Interviewer: How does a binder grip a site made largely of loops, where aromatic rings, exposed backbone and charges of both signs lie together? The target is an archaeal NUDIX domain-containing protein.

Target sequence: MLHKYVMLQRIKVCKPMSLIAVVIVEEEGKYLLVEERSGFWALPGGKVKVGENLVEAARREVREETGYDVEVQGIVRIYQQVDHPAAPVVFAFRGKVKGRSGEGSLRTKWLTERDIDERAGYLETLQLVRISKKWRKIREHDNLRIYL

Starting minibinder, 93 residues: SSSATPEEKIKGRKALQKFVYQLEAATEASKESDPKLYELGLKLLSIYFKVVMSGNYTKELIRLLEDFKNKIQDKELKEALQKLIEEAKKKLQ

Here is the predicted structure of the unmutated complex.
């Protein structure tokens, strides 16, 4: 038992942590998802690159993977994916379609919440979609503005 | 398709998710140090979920799982792979 804890802790400590940006894009009750190599359907997104901020990474990943251009509207959630050995920190944004610049690199679909419940392999995907339904942009009168 | 309870489906998905994350991490960690293991990991990632969801297990999947298991050092992942191999052999067509 102690041996397992030591090995798990060493794996987490020995690997650099990544910042991940993902985007929840909804239109008419459907959500923009991509098929990952594993076959899991997931929110479009990926690692933040050196020299870009979180919003830039979010827009870039959506465009690269799906071909859609999106406006990033704000933060839905920030969490750490502790089930992943690298334990990345994930910034989940709400986004809105601005246009489409072409086809993306990944198979892309607009899925209902029910379809996501049946097809998404990551529990976080469905949870984030459900949370995003209750999302409210923070007003200036609340003395807190979250652009990201 | 309705015999599994919602709780059983969630438990199954959590287990699958955890395995995929472990496989992804082990695959990425091998990229520079063991290119053959890296390629094997990528191949497993591309087929594993599809095979599990379809139920169409193959001898190729079992061979790839065994090859990957034999090359990794992570004891916990080896144990998980051994269980998956045993389950796959039972379902082999």
């Amino acid at each position: 038992m102690l041996h397992k804890y030591v090995m798990l802790q060493r794996i987490k400590v020995c690997k650099p942590m990544s910042l991940i940006a993902v985007v929840i894009v909804e239109e008419e009750g459907k959500y923009l998802l991509v098929e990952e190599r594993s076959g899991f359907w997931a929110l479009p997104g990926g690692k933040v690159k050196v020299g870009e901020n979180l919003v830039e990474a979010a827009r870039r990943e959506v465009r690269e993977e799906t071909g859609y251009d999106v406006e990033v509207q704000g933060i839905v959630r920030i969490y750490q994916q502790v089930d992943h050995p690298a334990a990345p920190v994930v910034f989940a944004f709400r986004g809105k379609v601005k246009g489409r610049s072409g086809e993306g690199s990944l198979r892309t679909k607009w899925l209902t919440e029910r379809d996501i419940d049946e097809r998404a392999g990551y529990l976080e995907t469905l949870q984030l979609v459900r949370i995003s339904k209750k999302w409210r942009k923070i007003r200036e009168h609340d003395n807190l503005r979250i652009y990201l | 398709s309705s015999s599994a309870t919602p709780e059983e489906k969630i438990k199954g998905r959590k287990a699958l998710q955890k395995f995929v994350y472990q496989l992804e991490a082990a695959t990425e960690a091998s990229k520079e140090s063991d290119p053959k293991l890296y390629e094997l990991g990528l191949k497993l990632l591309s087929i594993y979920f599809k095979v599990v969801m379809s139920g169409n297990y193959t001898k190729e999947l079992i061979r790839l799982l065994e090859d990957f298991k034999n090359k990794i050092q992570d004891k916990e992942l080896k144990e998980a792979l051994q269980k998956l191999i045993e389950e796959a052999k039972k379902k082999l067509q």

Designer: It must cover the greasy surfaces while finding partners for the polar ones. Its first helix lies along the target's F40, P85, Y122 and L123, and its second meets R37, G39 and F40. All structures here, and all judgments about binding, are computed rather than measured.

Interviewer: What do V to L at position 20 and Q to E at 22 do to the binder?

Designer: They impair predicted binding. V20 rests on the target's F40, while Q22 grazes its P85. Leucine may fit poorly, but the variant has no reliable pose to show that.

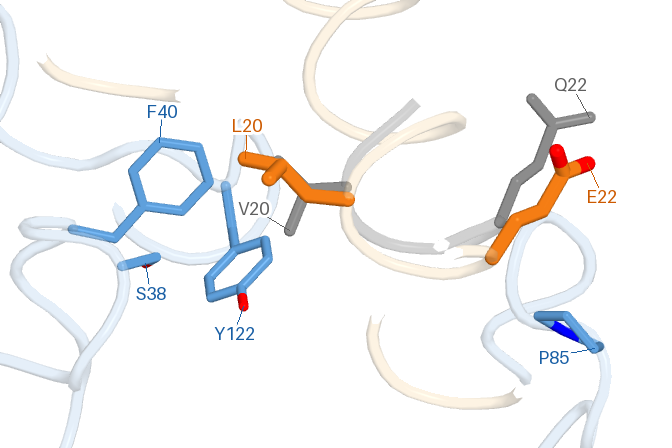
Binder substitutions V to L at 20 and Q to E at 22 near target F40 and P85, with old side chains gray, new ones orange and target residues blue. The close-ups each come from a single predicted structure, whose polar contacts are dashed; the description keeps to bonds found in a majority of the models.

Interviewer: Which way does affinity move with A to K at 25, L to Q at 42 and D to M at 74?

Designer: Downward, by prediction. A25 touches target P85 and L42 touches target R37, while D74 has no lasting contact. Polar replacements may spoil that packing, though the placement becomes uncertain.

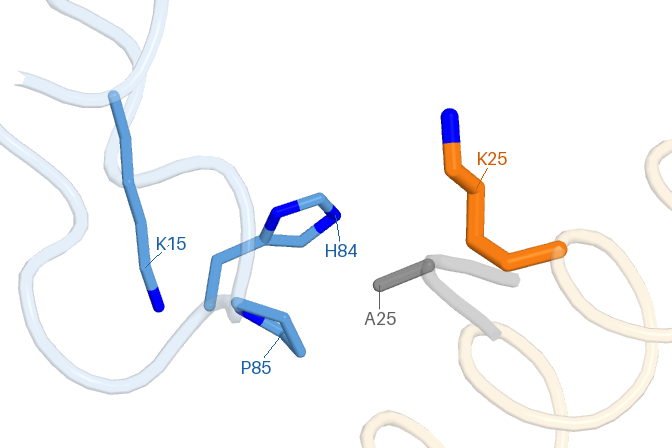
A to K at binder position 25, near target H84 and P85.

Interviewer: Is the target held more firmly with E to M at 24 and L to D at 45?

Designer: No, less firmly in the model. Methionine removes a negative charge near target E36, but aspartate replaces a leucine lying against target R37. Lost packing might outweigh any relief; no dependable pose emerges.

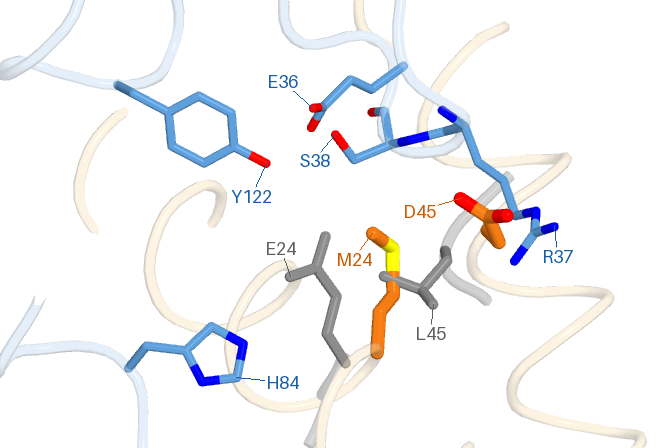
E to M at 24 and L to D at 45, overlaid on the earlier pose near target E36 and R37.

Interviewer: What about Q to R at 17 with D to S at 74?

Designer: Predicted binding suffers, and the pose is unresolved. Q17, in the first helix, touches target Y122 and hydrogen-bonds to E124 and the L123 backbone. Arginine may suit that spot badly, though the loop substitution could contribute.

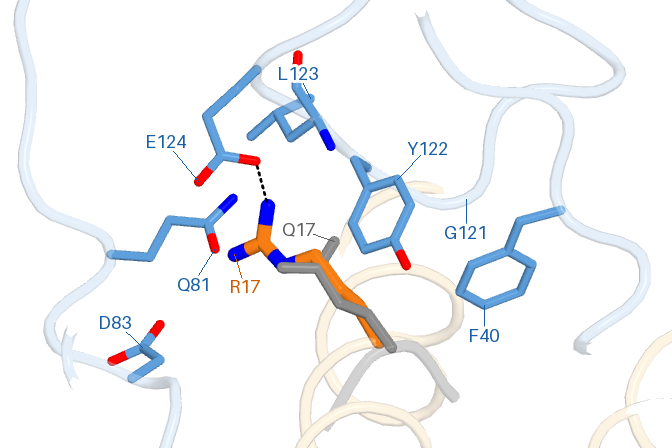
Q to R at 17, near target Y122, L123 and E124.

Interviewer: Where do I to M at 10 and R to A at 13 take affinity?

Designer: It likely drops. I10 only brushes target L123, but R13 hydrogen-bonds to the target backbone at D117 and A120. Alanine cannot do that, a plausible cause, although the new arrangement is unclear.

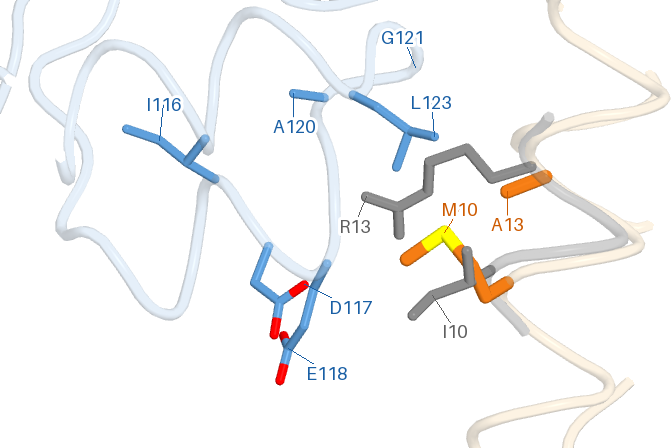
I to M at 10 and R to A at 13, overlaid on the earlier pose near target D117, A120 and L123.

Interviewer: Does the grip tighten with I to P at 10, Q to G at 17 and E to I at 24?

Designer: No, it is predicted to loosen, with no convincing pose. Glycine gives up Q17's hydrogen bonds, and both glycine and proline tend to destabilize helices. That could mask any benefit from removing the charge near target E36.

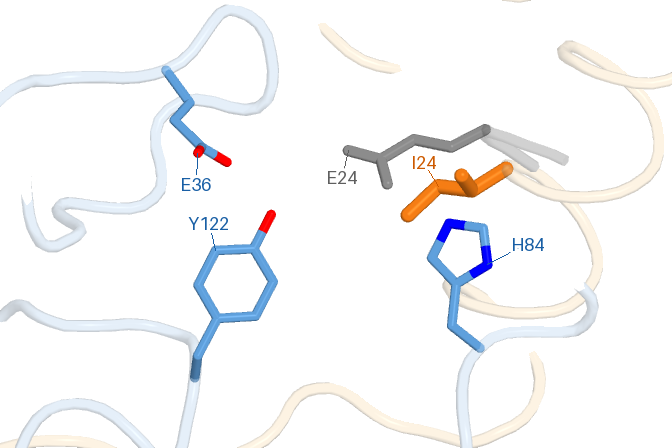
E to I at 24, overlaid on the earlier pose near target E36, H84 and Y122.

Interviewer: How do Q to K at 17 and V to I at 20 affect binding?

Designer: They weaken it in the prediction. Lysine cannot accept hydrogen bonds as glutamine does, and isoleucine adds bulk against target F40. Without a settled pose, either could be responsible.

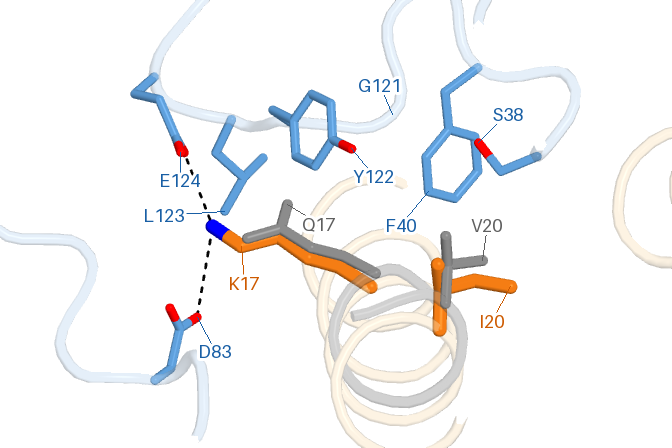
Q to K at 17 and V to I at 20, near target F40, Y122 and E124.

Interviewer: Which direction for L to N at 16, A to T at 25 and S to Y at 46?

Designer: Downward, computationally. The original residues touch target F40, P85 and, faintly, R37, respectively. Added polarity or bulk may disturb them, but the variant cannot be placed reliably.

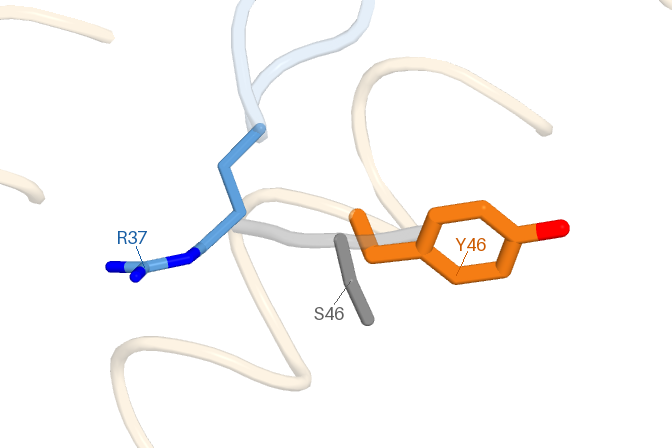
S to Y at 46, overlaid on the earlier pose near target R37.

Interviewer: Do E to D at 24 and F to H at 49 give a firmer hold?

Designer: Yes, firmer by prediction, and this becomes the current lead. E24 sits near the like charge of target E36, whereas the shorter D24 forms a salt bridge and a backbone hydrogen bond with target R37. H49 keeps phenylalanine's packing on target G39 and F40. Binder R13 also gains a salt bridge to D117, while binder Q17 and Y21 gain hydrogen bonds to D83 and E124. The trial cannot divide the credit.

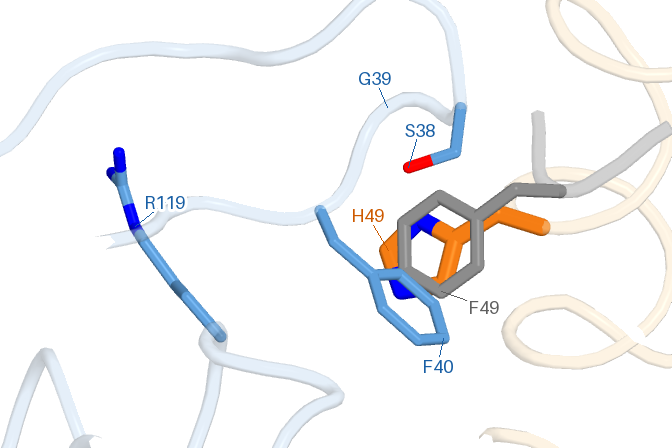
F to H at 49, near target G39 and F40.

Interviewer: From that lead, what do Q to M at 22 and L to Q at 45 do?

Designer: They impair modelled binding. M22 only skims target P85, where Q22 now packs, and Q45 keeps target R37 but loses S38. Binder D24's bonds to R37 vanish, as does binder Q17's to D83, so the damage appears to spread.

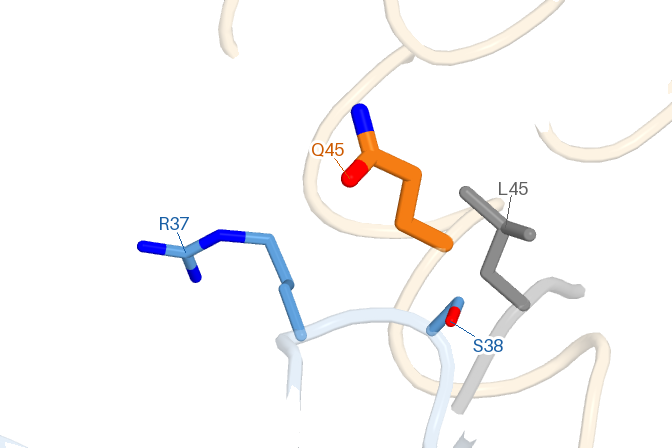
L to Q at 45, near target R37 and S38.

Interviewer: How does affinity shift with D to N at 24 and L to M at 42?

Designer: Sharply downward in the prediction, leaving no trustworthy pose. Both original residues contact target R37. Neutral asparagine cannot keep the salt bridge, which suggests the charge matters, though methionine may share the blame.

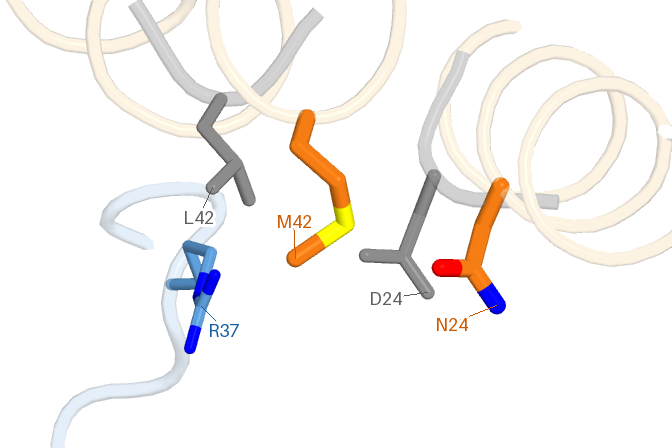
D to N at 24 and L to M at 42, near target R37.

Interviewer: Is binding firmer with I to L at 10 and Q to H at 22?

Designer: Yes, the model favors it, and both join the current lead. L10 packs against target L123, which isoleucine merely grazes. H22 retains target P85 and adds a hydrogen bond to the D83 backbone. Together these seem to outweigh binder H49 losing target F40.

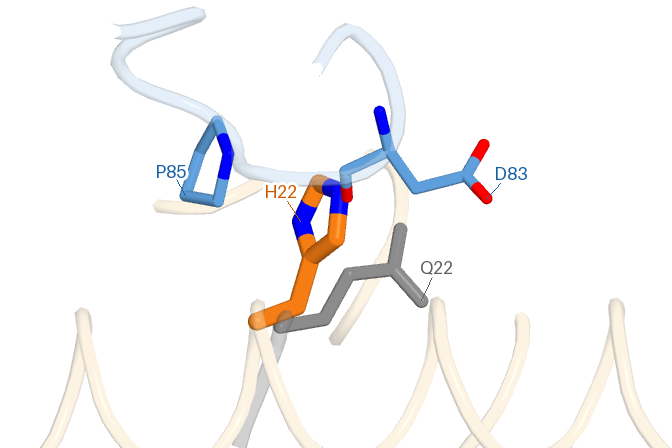
Q to H at 22, near target D83 and P85.

Interviewer: What is the effect of L to A at 16 with Q to F at 17?

Designer: Predicted binding is greatly impaired, and the pose becomes uncertain. Alanine shortens a side chain lying on target F40, and phenylalanine cannot make Q17's hydrogen bonds to target D83 and L123. This trial alone cannot separate them.

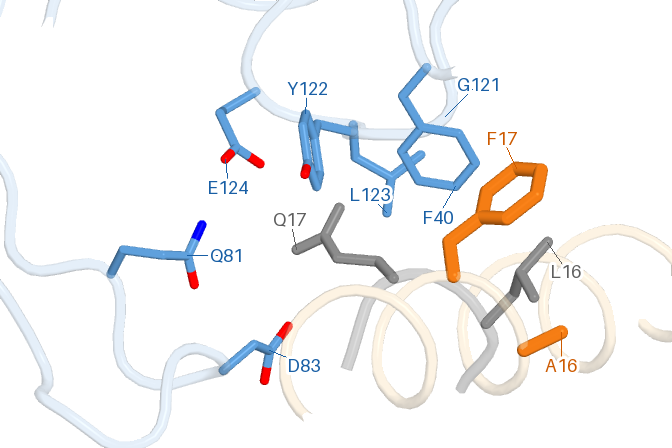
L to A at 16 and Q to F at 17, overlaid on the earlier pose near target F40, Y122 and L123.

Interviewer: Which way with D to E at 24, E to R at 28 and L to E at 45?

Designer: Affinity likely falls steeply. Positions 24 and 28 both lose salt bridges to target R37, and E24 again approaches target E36. E45 scarcely reaches target R37 and S38, where leucine packs. Acid placement, it seems, matters as well as charge.

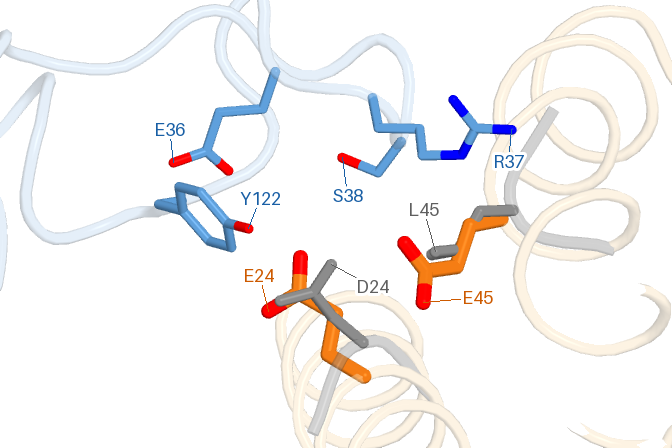
D to E at 24 and L to E at 45, near target E36, R37 and S38.

Interviewer: Do L to M at 45 and Y to F at 48 hold the target more firmly?

Designer: No, far less firmly in the model. M45 keeps leucine's contacts, but F48 loses tyrosine's hydrogen bond to the target's S38 backbone and its packing on S38 and F40. Several first-helix contacts also disappear. The missing hydroxyl is the likelier cause, though it is not isolated.

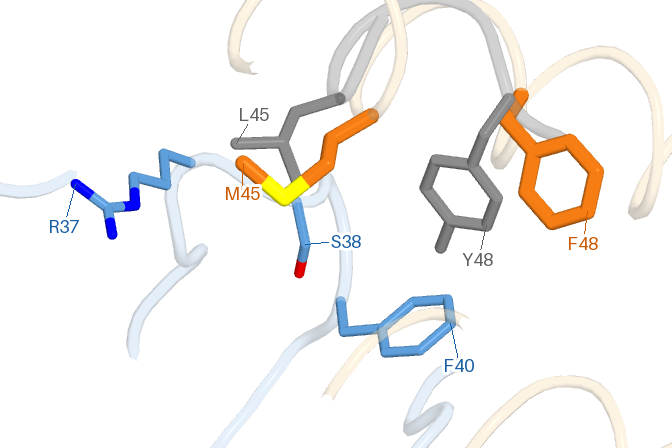
L to M at 45 and Y to F at 48, near target R37, S38 and F40.

Interviewer: What do Q to F at 17, N to K at 56 and A to M at 80 do?

Designer: They greatly enhance predicted binding, and all enter the current lead. F17 trades hydrogen bonds for packing on target F40, Y122 and L123, a hydrophobic cluster suited to a ring. Binder H49 regains F40 and hydrogen-bonds to the target's G39 backbone, though binder R13, L16 and L45 each shed a contact. K56 and M80 make no stable target contact but could act indirectly. Since F17 fares badly alongside A16, it may need L16 or these two companions.

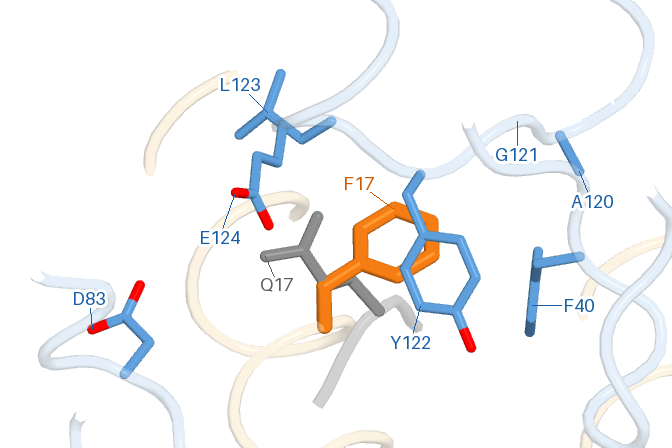
Q to F at 17, near target F40, Y122 and L123.

Interviewer: Which design is best overall?

Designer: That one, predicted to bind far better than the start, with a confidently modelled interface. It carries L10, F17, H22, D24, H49, K56 and M80.

Final sequence: SSSATPEEKLKGRKALFKFVYHLDAATEASKESDPKLYELGLKLLSIYHKVVMSGKYTKELIRLLEDFKNKIQDKELKEMLQKLIEEAKKKLQ

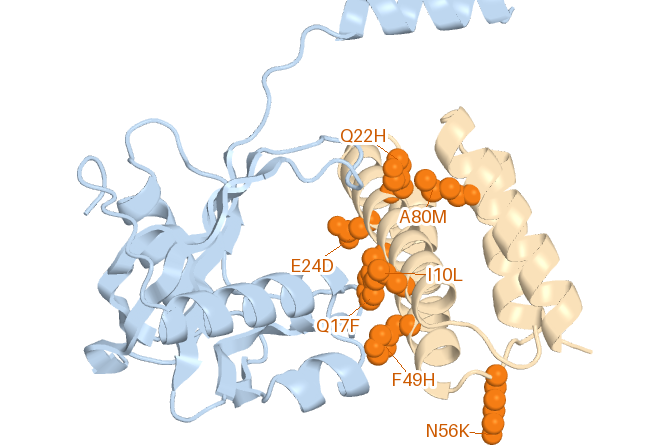
The final complex, with the target pale blue, the binder pale orange and side chains that differ from the start as orange spheres.

Interviewer: What does this target want from a binder?

Designer: The predictions favor hydrophobic cover for its F40, Y122 and L123, supplied by binder L10, F17 and V20, with Y21 packing on its Q81, D83, H84 and Y122. They favor a short acid at 24 and glutamate at 28 for target R37, arginine at 13 for target D117, and histidines at 22 and 49 to bond with target backbone. Small A25 and leucines at 42 and 45 complete the packing.

With the caution that substitutions always come in groups here, they disfavor shrinking 13 or 16, enlarging 20 or 25, placing a positive charge at 17, lengthening or neutralizing D24, making 45 polar, and removing the hydroxyl at 48.